Researcher: The target is an ArsR/SmtB family transcription factor from Actinomycetes: MADPTRPKLLTQIHLHPDSRVGELAEACGVTPTAASQALRVLRDQGWVEAHQQGPSVRYRLVDGAVHTVLHLMGQTHDH

The starting binder is an antibody Fv, numbered sequentially along each chain: VH: QVQLVQSGAEVKKPGASVKVSCKAFGYTFTDDVIHWVRQAPGQGLEWVGWIDPKNGKTNYAQKFQGRVTMTRDTSISTAYMELSRLRSDDTAVYYCARTDPEYGALGIWGQGTMVTVSS VL: DIQMTQSPSSVSASVGDRVTIACRASESVIYDLNWYQQRPGKAPQLLIYAASTLQSGVPSRFSGSGSGTDFTLTINSLQPEDFATYYCQQSDSDPYTFGGGTKLEIK

Folding the sequences together gives this model.
């Protein structure tokens, strides 16, 4: 059930930069805890960065990840 | 070990101002937003606003706009809330609380500061 | 502003009972709903965040559920120390608003 969570999160963050964990969880159909855990892995691997904006942490792709995510989206949908 | 310690109780007359302090211990003060929440006697919790200690940015509930000022002194890890033009319905316990920015929950609270406004 | 409505405003229960407290938001707060316990004369303490995640150190008899606009706090097997006032709070958008509270009293 959680196997597609990381690609969904990357796609969602690409489409909606600066999203909060609750928004990402809702959009990807997972719990906030599952989203937060997956985001931590993606951040540790250098795909996403977290920044505080007011009282909330928000997520965006690291600049170098944009091209890779676009390729993943294209390759995934071509088949 | 992580805690927020607030200044002591205040008694004020209508029309005066009060400044409540909130000193942070056990964590990096500039990492997390500080919220202020008040509770009138026998009443519920009411959000006043927040301050980001990193840059001094604030956001206040509309009810308090023009009367509240939140500041901080990062050199002593202390946040302040000043409420001016006090009236009797400002009598309340004023709490500071640290947010968990991932979820916005208020995980660490100060002990509260009673402010009594009486003629 | 997002209004938070708690029900009931008070409940009388016995040790060992199951108690359920409801919280409804005037518009979706997705999962950004938190629960606090306040004992008389004390500051509130966080119980549950992100609708259903227990804060560290909170007994497992507390549970939270819901998303969007409708949320529930459940206390299983009520203990004497659970007699307090409970507040829900949304952290989706400024201003962060609280429910009116639910006072849990011993029967």
């Amino acid at each position: 059930m959680a196997d597609p969570t990381r690609p969904k999160l990357l796609t969602q963050i690409h489409l909606h930069p600066d999203s909060r964990v609750g928004e990402l969880a809702e959009a990807c159909g997972v719990t906030p805890t599952a989203a937060s855990q997956a985001l931590r892995v993606l951040r540790d691997q250098g795909w996403v960065e977290a920044h505080q904006q007011g009282p909330s942490v928000r997520y965006r792709l690291v600049d170098g990840a944009v091209h890779t995510v676009l390729h993943l989206m294209g390759q995934t949908h071509d088949h | 070990q992580v805690q927020l310690v607030q200044s002591g109780a205040e008694v004020k007359k209508p029309g005066a101002s009060v400044k409540v302090s909130c000193k942070a211990f056990g964590y990096t003060f500039t990492d997390d937003v500080i919220h202020w929440v008040r509770q009138a006697p026998g009443q519920g919790l009411e959000w006043v606003g927040w301050i980001d200690p990193k840059n001094g940015k604030t956001n206040y509930a509309q009810k308090f706009q023009g009367r509240v000022t939140m500041t901080r002194d990062t050199s002593i890890s202390t946040a302040y809330m000043e409420l001016s033009r006090l009236r009797s319905d400002d009598t309340a316990v004023y709490y500071c609380a640290r947010t968990d920015p991932e979820y916005g929950a208020l995980g660490i609270w100060g002990q509260g500061t009673m402010v009594t406004v009486s003629s | 502003d997002i209004q938070m409505t708690q029900s009931p405003s008070s409940v009388s229960a016995s040790v060992g009972d199951r108690v359920t407290i409801a919280c409804r938001a005037s518009e979706s707060v997705i999962y950004d709903l938190n629960w606090y316990q306040q004992r008389p004369g004390k500051a509130p303490q966080l119980l549950i965040y992100a609708a259903s995640t227990l804060q560290s150190g909170v007994p497992s008899r507390f549970s939270g559920s819901g998303s969007g606009t409708d949320f529930t706090l459940t206390i299983n097997s009520l203990q004497p120390e659970d007699f307090a006032t409970y507040y829900c709070q949304q952290s989706d958008s400024d201003p962060y608003t609280f429910g009116g509270g639910t006072k849990l009293e011993i029967k």

Modeller: Every structure and outcome here is predicted, and none comes from measurement.

Researcher: I'll use H: and L: for the binder's heavy and light chains and leave target residues unprefixed. What's the binding outcome of H:V33F, in CDR-H1?

Modeller: A large predicted reduction. H:V33 rests against P55, in a loop of the target. With phenylalanine there, the binder can't be placed on the target reliably, so there are no new contacts to interpret. One plausible reading is that the space beside the proline suits a compact hydrophobic side chain and can't take a benzyl group. The starting design remains the current lead.

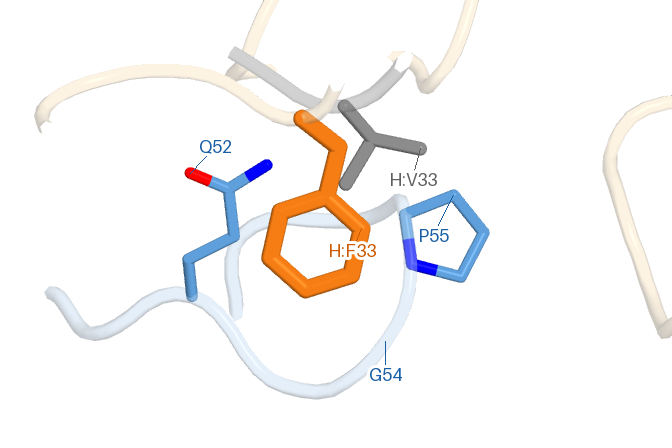
H:V33F beside target Q52, G54 and P55, with the old side chain in gray, the new one in orange and the target's residues in blue. Each close-up shows one of several predicted models, with close polar atoms joined by dashes; only those that persist from model to model count as bonds in the text.

Researcher: Is the L:D32Y variant, in CDR-L1, an improvement over the current lead for binding the target?

Modeller: Yes, a large predicted improvement. The aspartate forms a salt bridge with target R20. Tyrosine gives that up, but lies against R20 and G22 and makes a hydrogen bond to the G22 backbone. Glycine has no side chain to cover its stretch of helix, so a ring can come close, and that fit probably outweighs the lost charge pair.

Other contacts shift too. L:D92, which has its own salt bridge to R20, adds a backbone hydrogen bond to it. H:Y103 trades its hydrogen bond to S36 for one to the P32 backbone, while H:E102 loses its packing against Y59 and L:I30 loses contact with E23. This variant becomes the current lead.

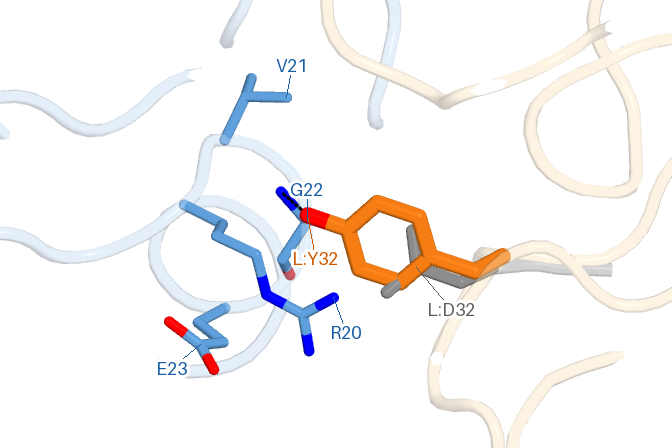
L:D32Y with target R20, V21, G22 and E23.

Researcher: Is binding to the target diminished in the H:D31W variant?

Modeller: No, it is predicted to be undiminished, though no better. This CDR-H1 aspartate only grazes Q52, on a target strand, and the much larger tryptophan does no more. The position seems to lie too far out for extra bulk to find a partner. The lead keeps H:D31.

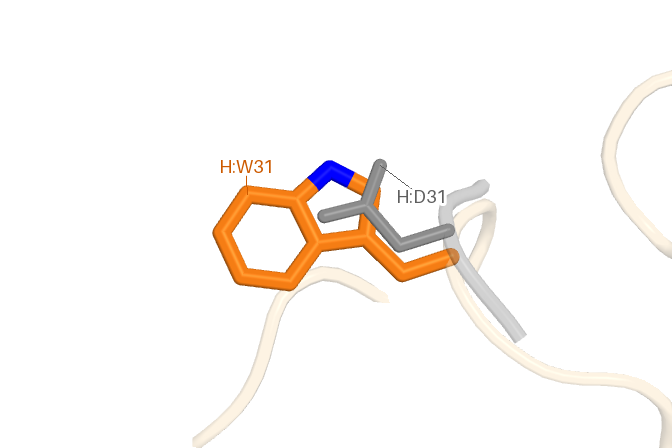
H:D31W, with no target residue near enough to be drawn.

Researcher: Is L:Y32N likely to strengthen binding?

Modeller: No, it is predicted to weaken it greatly. Asparagine just brushes R20, losing the tyrosine's packing against R20 and G22 and its hydrogen bond to the G22 backbone. L:S91 gains a backbone hydrogen bond to R20, which doesn't make up the difference. Aspartate and asparagine both fare far worse than tyrosine here, suggesting that a short polar side chain, charged or neutral, lacks the reach and surface this patch needs. L:Y32 stays.

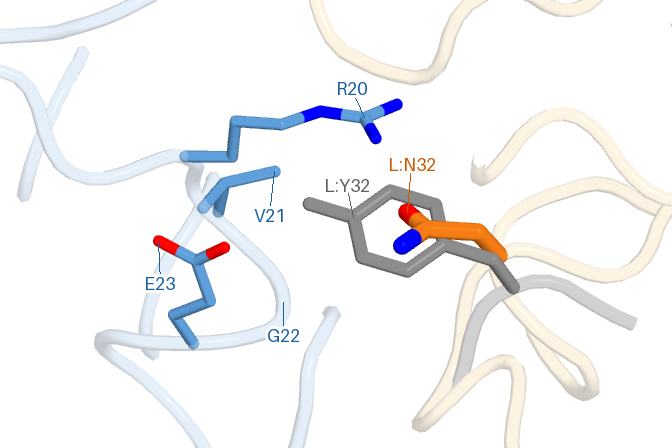
L:Y32N with target R20, V21, G22 and E23.

Researcher: What's the binding outcome of L:Y31H, one position along?

Modeller: A predicted reduction. L:Y31 spans A25, E26 and P32, all in helical parts of the target. Histidine keeps only the contact with P32. Its ring is smaller and more polar, and it apparently can't cover the whole patch. The lead keeps its tyrosine.

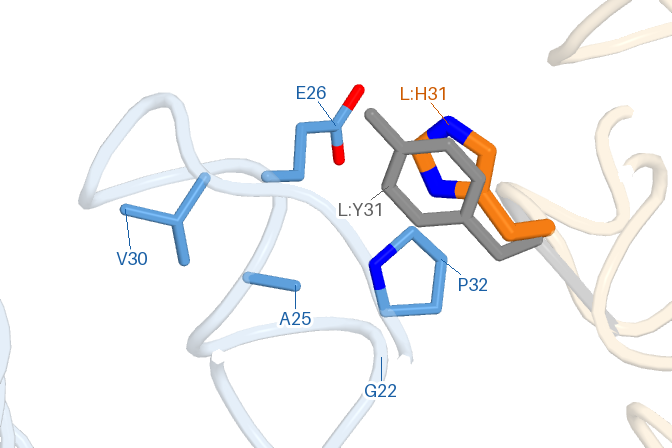
L:Y31H among target G22, A25, E26, V30 and P32.

Researcher: Does the H:D32S variant improve on the current lead?

Modeller: No, its predicted binding is on par. H:D32, in CDR-H1, has only a glancing contact with target Q52, and serine has no consistent contact at all. Removing the negative charge makes no clear difference, so the aspartate probably contributes little to the interface. The mutation isn't carried forward.

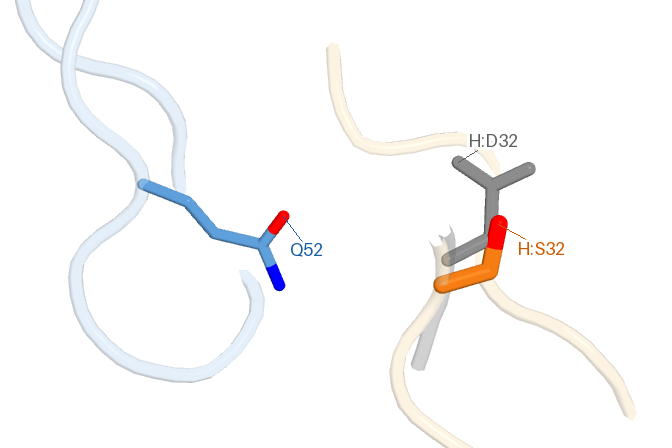
H:D32S near target Q52.

Researcher: The next step is H:Y103S, in CDR-H3. Is binding diminished?

Modeller: Yes, diminished in the prediction. The tyrosine sits against target V21 and P32 and makes a hydrogen bond to the P32 backbone, whereas serine holds no lasting contact. Next door, H:E102 picks up packing against V57 and Y59 but loses its hydrogen bond to S36. Valine and proline offer nonpolar surfaces that a ring can cover, and leaving them uncovered is the likely cost. The lead is unchanged.

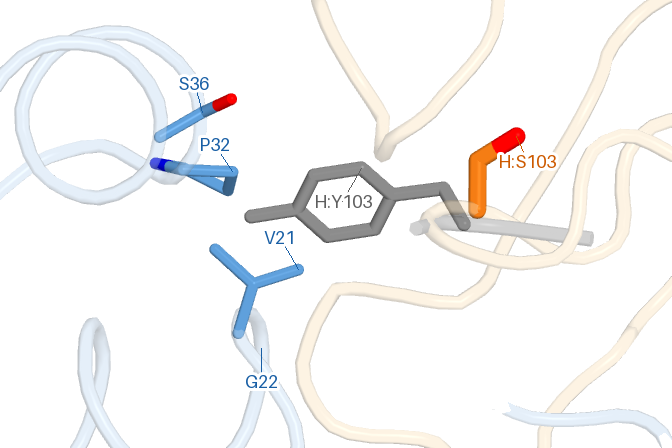
H:Y103S with target V21, G22, P32 and S36.

Researcher: Is H:D31Y likely to strengthen binding?

Modeller: No, it is expected to be neutral. Tyrosine skims target Q52, just as aspartate and tryptophan do. An acid and two different aromatics behave alike, which supports the idea that this side chain lies mostly outside the interface. H:D31 stays.

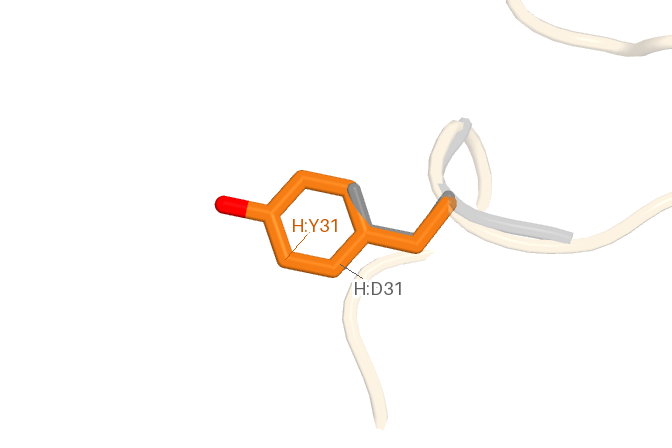
H:D31Y, with no target residue close enough to appear.

Researcher: What's the binding outcome of L:Y96R, in CDR-L3?

Modeller: A predicted improvement. Both tyrosine and arginine lean on target P55, so the contacts don't explain the gain. Arginine's long aliphatic stem can pack against a proline much as a ring does, but no new salt bridge or hydrogen bond to the target appears for its charged tip. L:Y96R joins L:D32Y in the current lead.

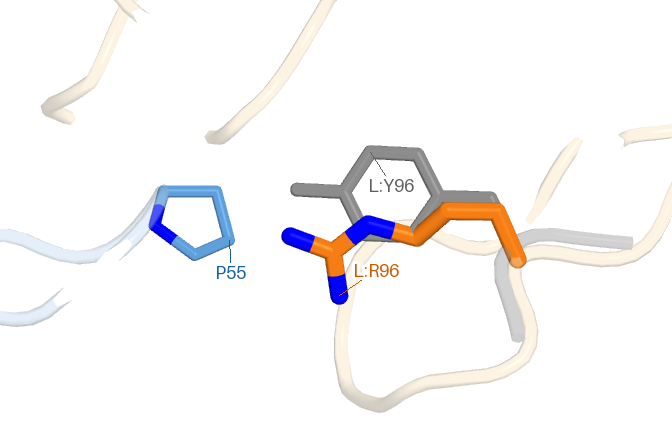
L:Y96R beside target P55.

Researcher: Is the H:Y103W variant an improvement over that lead?

Modeller: Yes, an improvement in modelled binding. Tryptophan keeps the contacts with target V21 and P32 and adds G22, although the tyrosine's hydrogen bond to the P32 backbone is gone. Serine is worse than tyrosine here and tryptophan is better, so I infer that covering this largely nonpolar surface matters more than that hydrogen bond. H:Y103W is carried into the current lead.

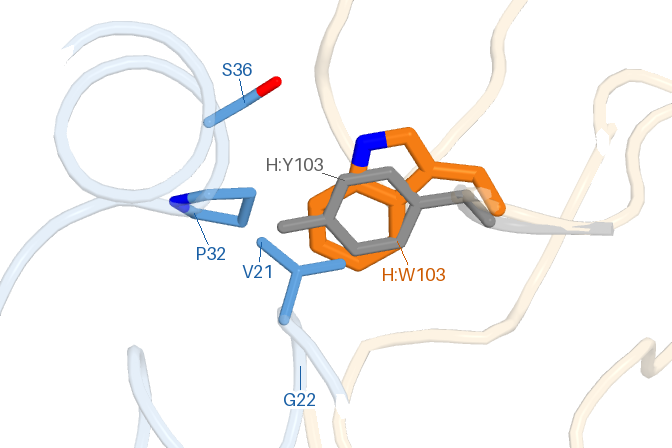
H:Y103W with target V21, G22, P32 and S36.

Researcher: Is binding diminished in the H:D52Y variant, in CDR-H2?

Modeller: No, it is computed to stay about the same. The aspartate makes faint contact with G54 in the target's loop, while tyrosine settles against Q52 on the adjoining strand. A new contact doesn't guarantee a gain. Perhaps covering a polar, flexible glutamine returns about as much as it costs to displace the water around it. The lead keeps H:D52.

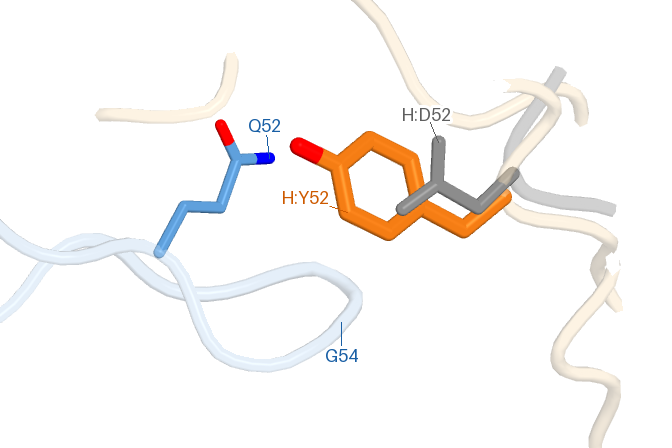
H:D52Y near target Q52 and G54.

Researcher: Is L:Y31F likely to strengthen binding?

Modeller: No, the prediction is neutral. Phenylalanine retains the tyrosine's contacts with target A25, E26 and P32, so the hydroxyl looks dispensable. Histidine loses part of that patch and fares worse, which points to the six-membered ring as the useful feature. With nothing gained, L:Y31 stays.

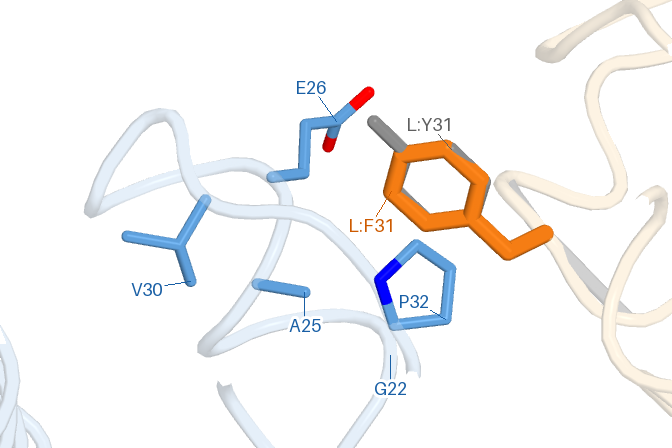
L:Y31F among target G22, A25, E26, V30 and P32.

Researcher: What's the binding outcome of H:P101H, in CDR-H3?

Modeller: No meaningful shift is predicted. Proline lies against the target's strand residues Q52 and V57, and histidine meets the same partners. Proline's rigidity therefore seems unnecessary for this contact, and histidine's polar ring brings no evident benefit. The lead keeps H:P101.

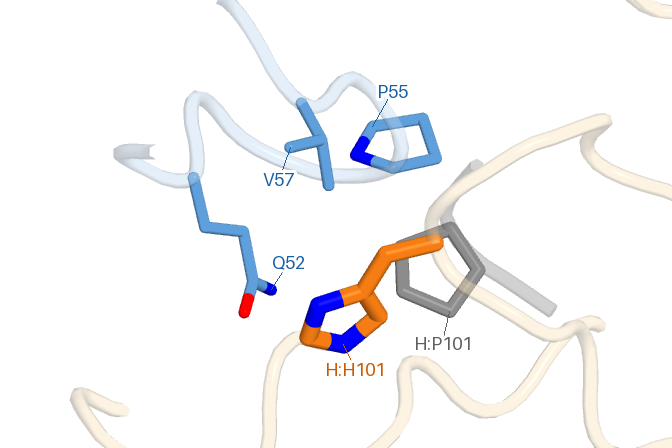
H:P101H with target Q52, P55 and V57.

Researcher: Is the L:D92E variant, in CDR-L3, an improvement over the current lead?

Modeller: No, it's on par in the prediction. Either acid forms a salt bridge with target R20, along with a backbone hydrogen bond to it. Glutamate carries the same charge on a side chain one methylene longer, and the flexible arginine can probably accommodate the difference. L:D92 is retained.

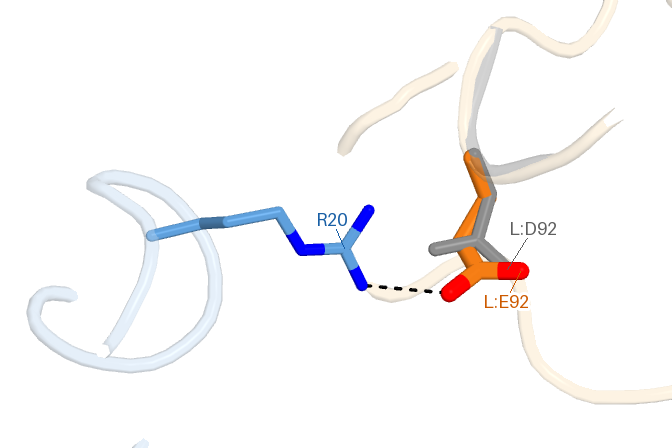
L:D92E beside target R20.

Researcher: Is binding to the target diminished in the H:D32Y variant?

Modeller: No, predicted binding is essentially unchanged. In the current lead, H:D32 has no persistent contact with the target, and tyrosine finds none either. As in the serine step, the position appears to have little bearing on the interface. The mutation isn't kept.

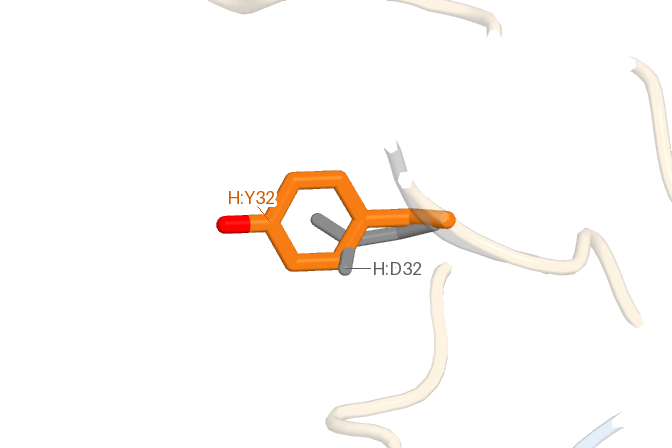
H:D32Y, with no target residue near enough to be shown.

Researcher: Which design ranks best overall?

Modeller: The one carrying L:D32Y, L:Y96R and H:Y103W. It is predicted to bind far better than the start, and its interface is modelled with confidence. Its sequence is: VH: QVQLVQSGAEVKKPGASVKVSCKAFGYTFTDDVIHWVRQAPGQGLEWVGWIDPKNGKTNYAQKFQGRVTMTRDTSISTAYMELSRLRSDDTAVYYCARTDPEWGALGIWGQGTMVTVSS VL: DIQMTQSPSSVSASVGDRVTIACRASESVIYYLNWYQQRPGKAPQLLIYAASTLQSGVPSRFSGSGSGTDFTLTINSLQPEDFATYYCQQSDSDPRTFGGGTKLEIK

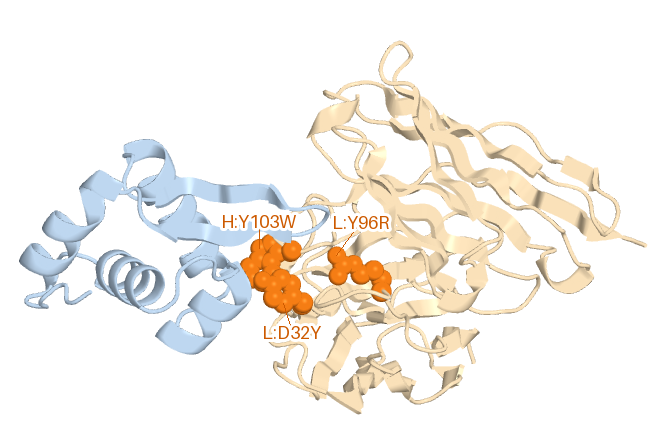
The whole final complex, with the target in pale blue, the binder in pale orange and the side chains changed by L:D32Y, L:Y96R and H:Y103W as orange spheres.

Researcher: What does this target want from a binder?

Modeller: The predictions favor aromatic rings over the mostly helical surface formed by R20, V21, G22, A25, E26 and P32. The largest gain comes from tyrosine at L:32, which covers R20 and G22 and bonds to the glycine's backbone. At H:103, tryptophan does best of the residues tried, spanning V21, G22 and P32. At L:31, either tyrosine or phenylalanine covers A25, E26 and P32. Beside these rings, an acid of either length at L:92 pairs with R20.

Around the target's G54 and P55 loop, the predictions favor the compact valine at H:33 and, for reasons the contacts leave open, arginine over tyrosine at L:96. Proline or histidine at H:101 serves against Q52 and V57. In the best design, H:W50 also meets G54 and P55, L:I30 meets E23 and E26, and H:E102 touches V21 and makes a hydrogen bond to Y59, but no mutation tests what those positions prefer.

The predictions argue against phenylalanine at H:33, short polar side chains at L:32 or H:103, and histidine at L:31. They also show no reward for the aromatics tried at the peripheral positions H:31, H:32 and H:52. Added ring surface is favored where it can lie against the target around G22.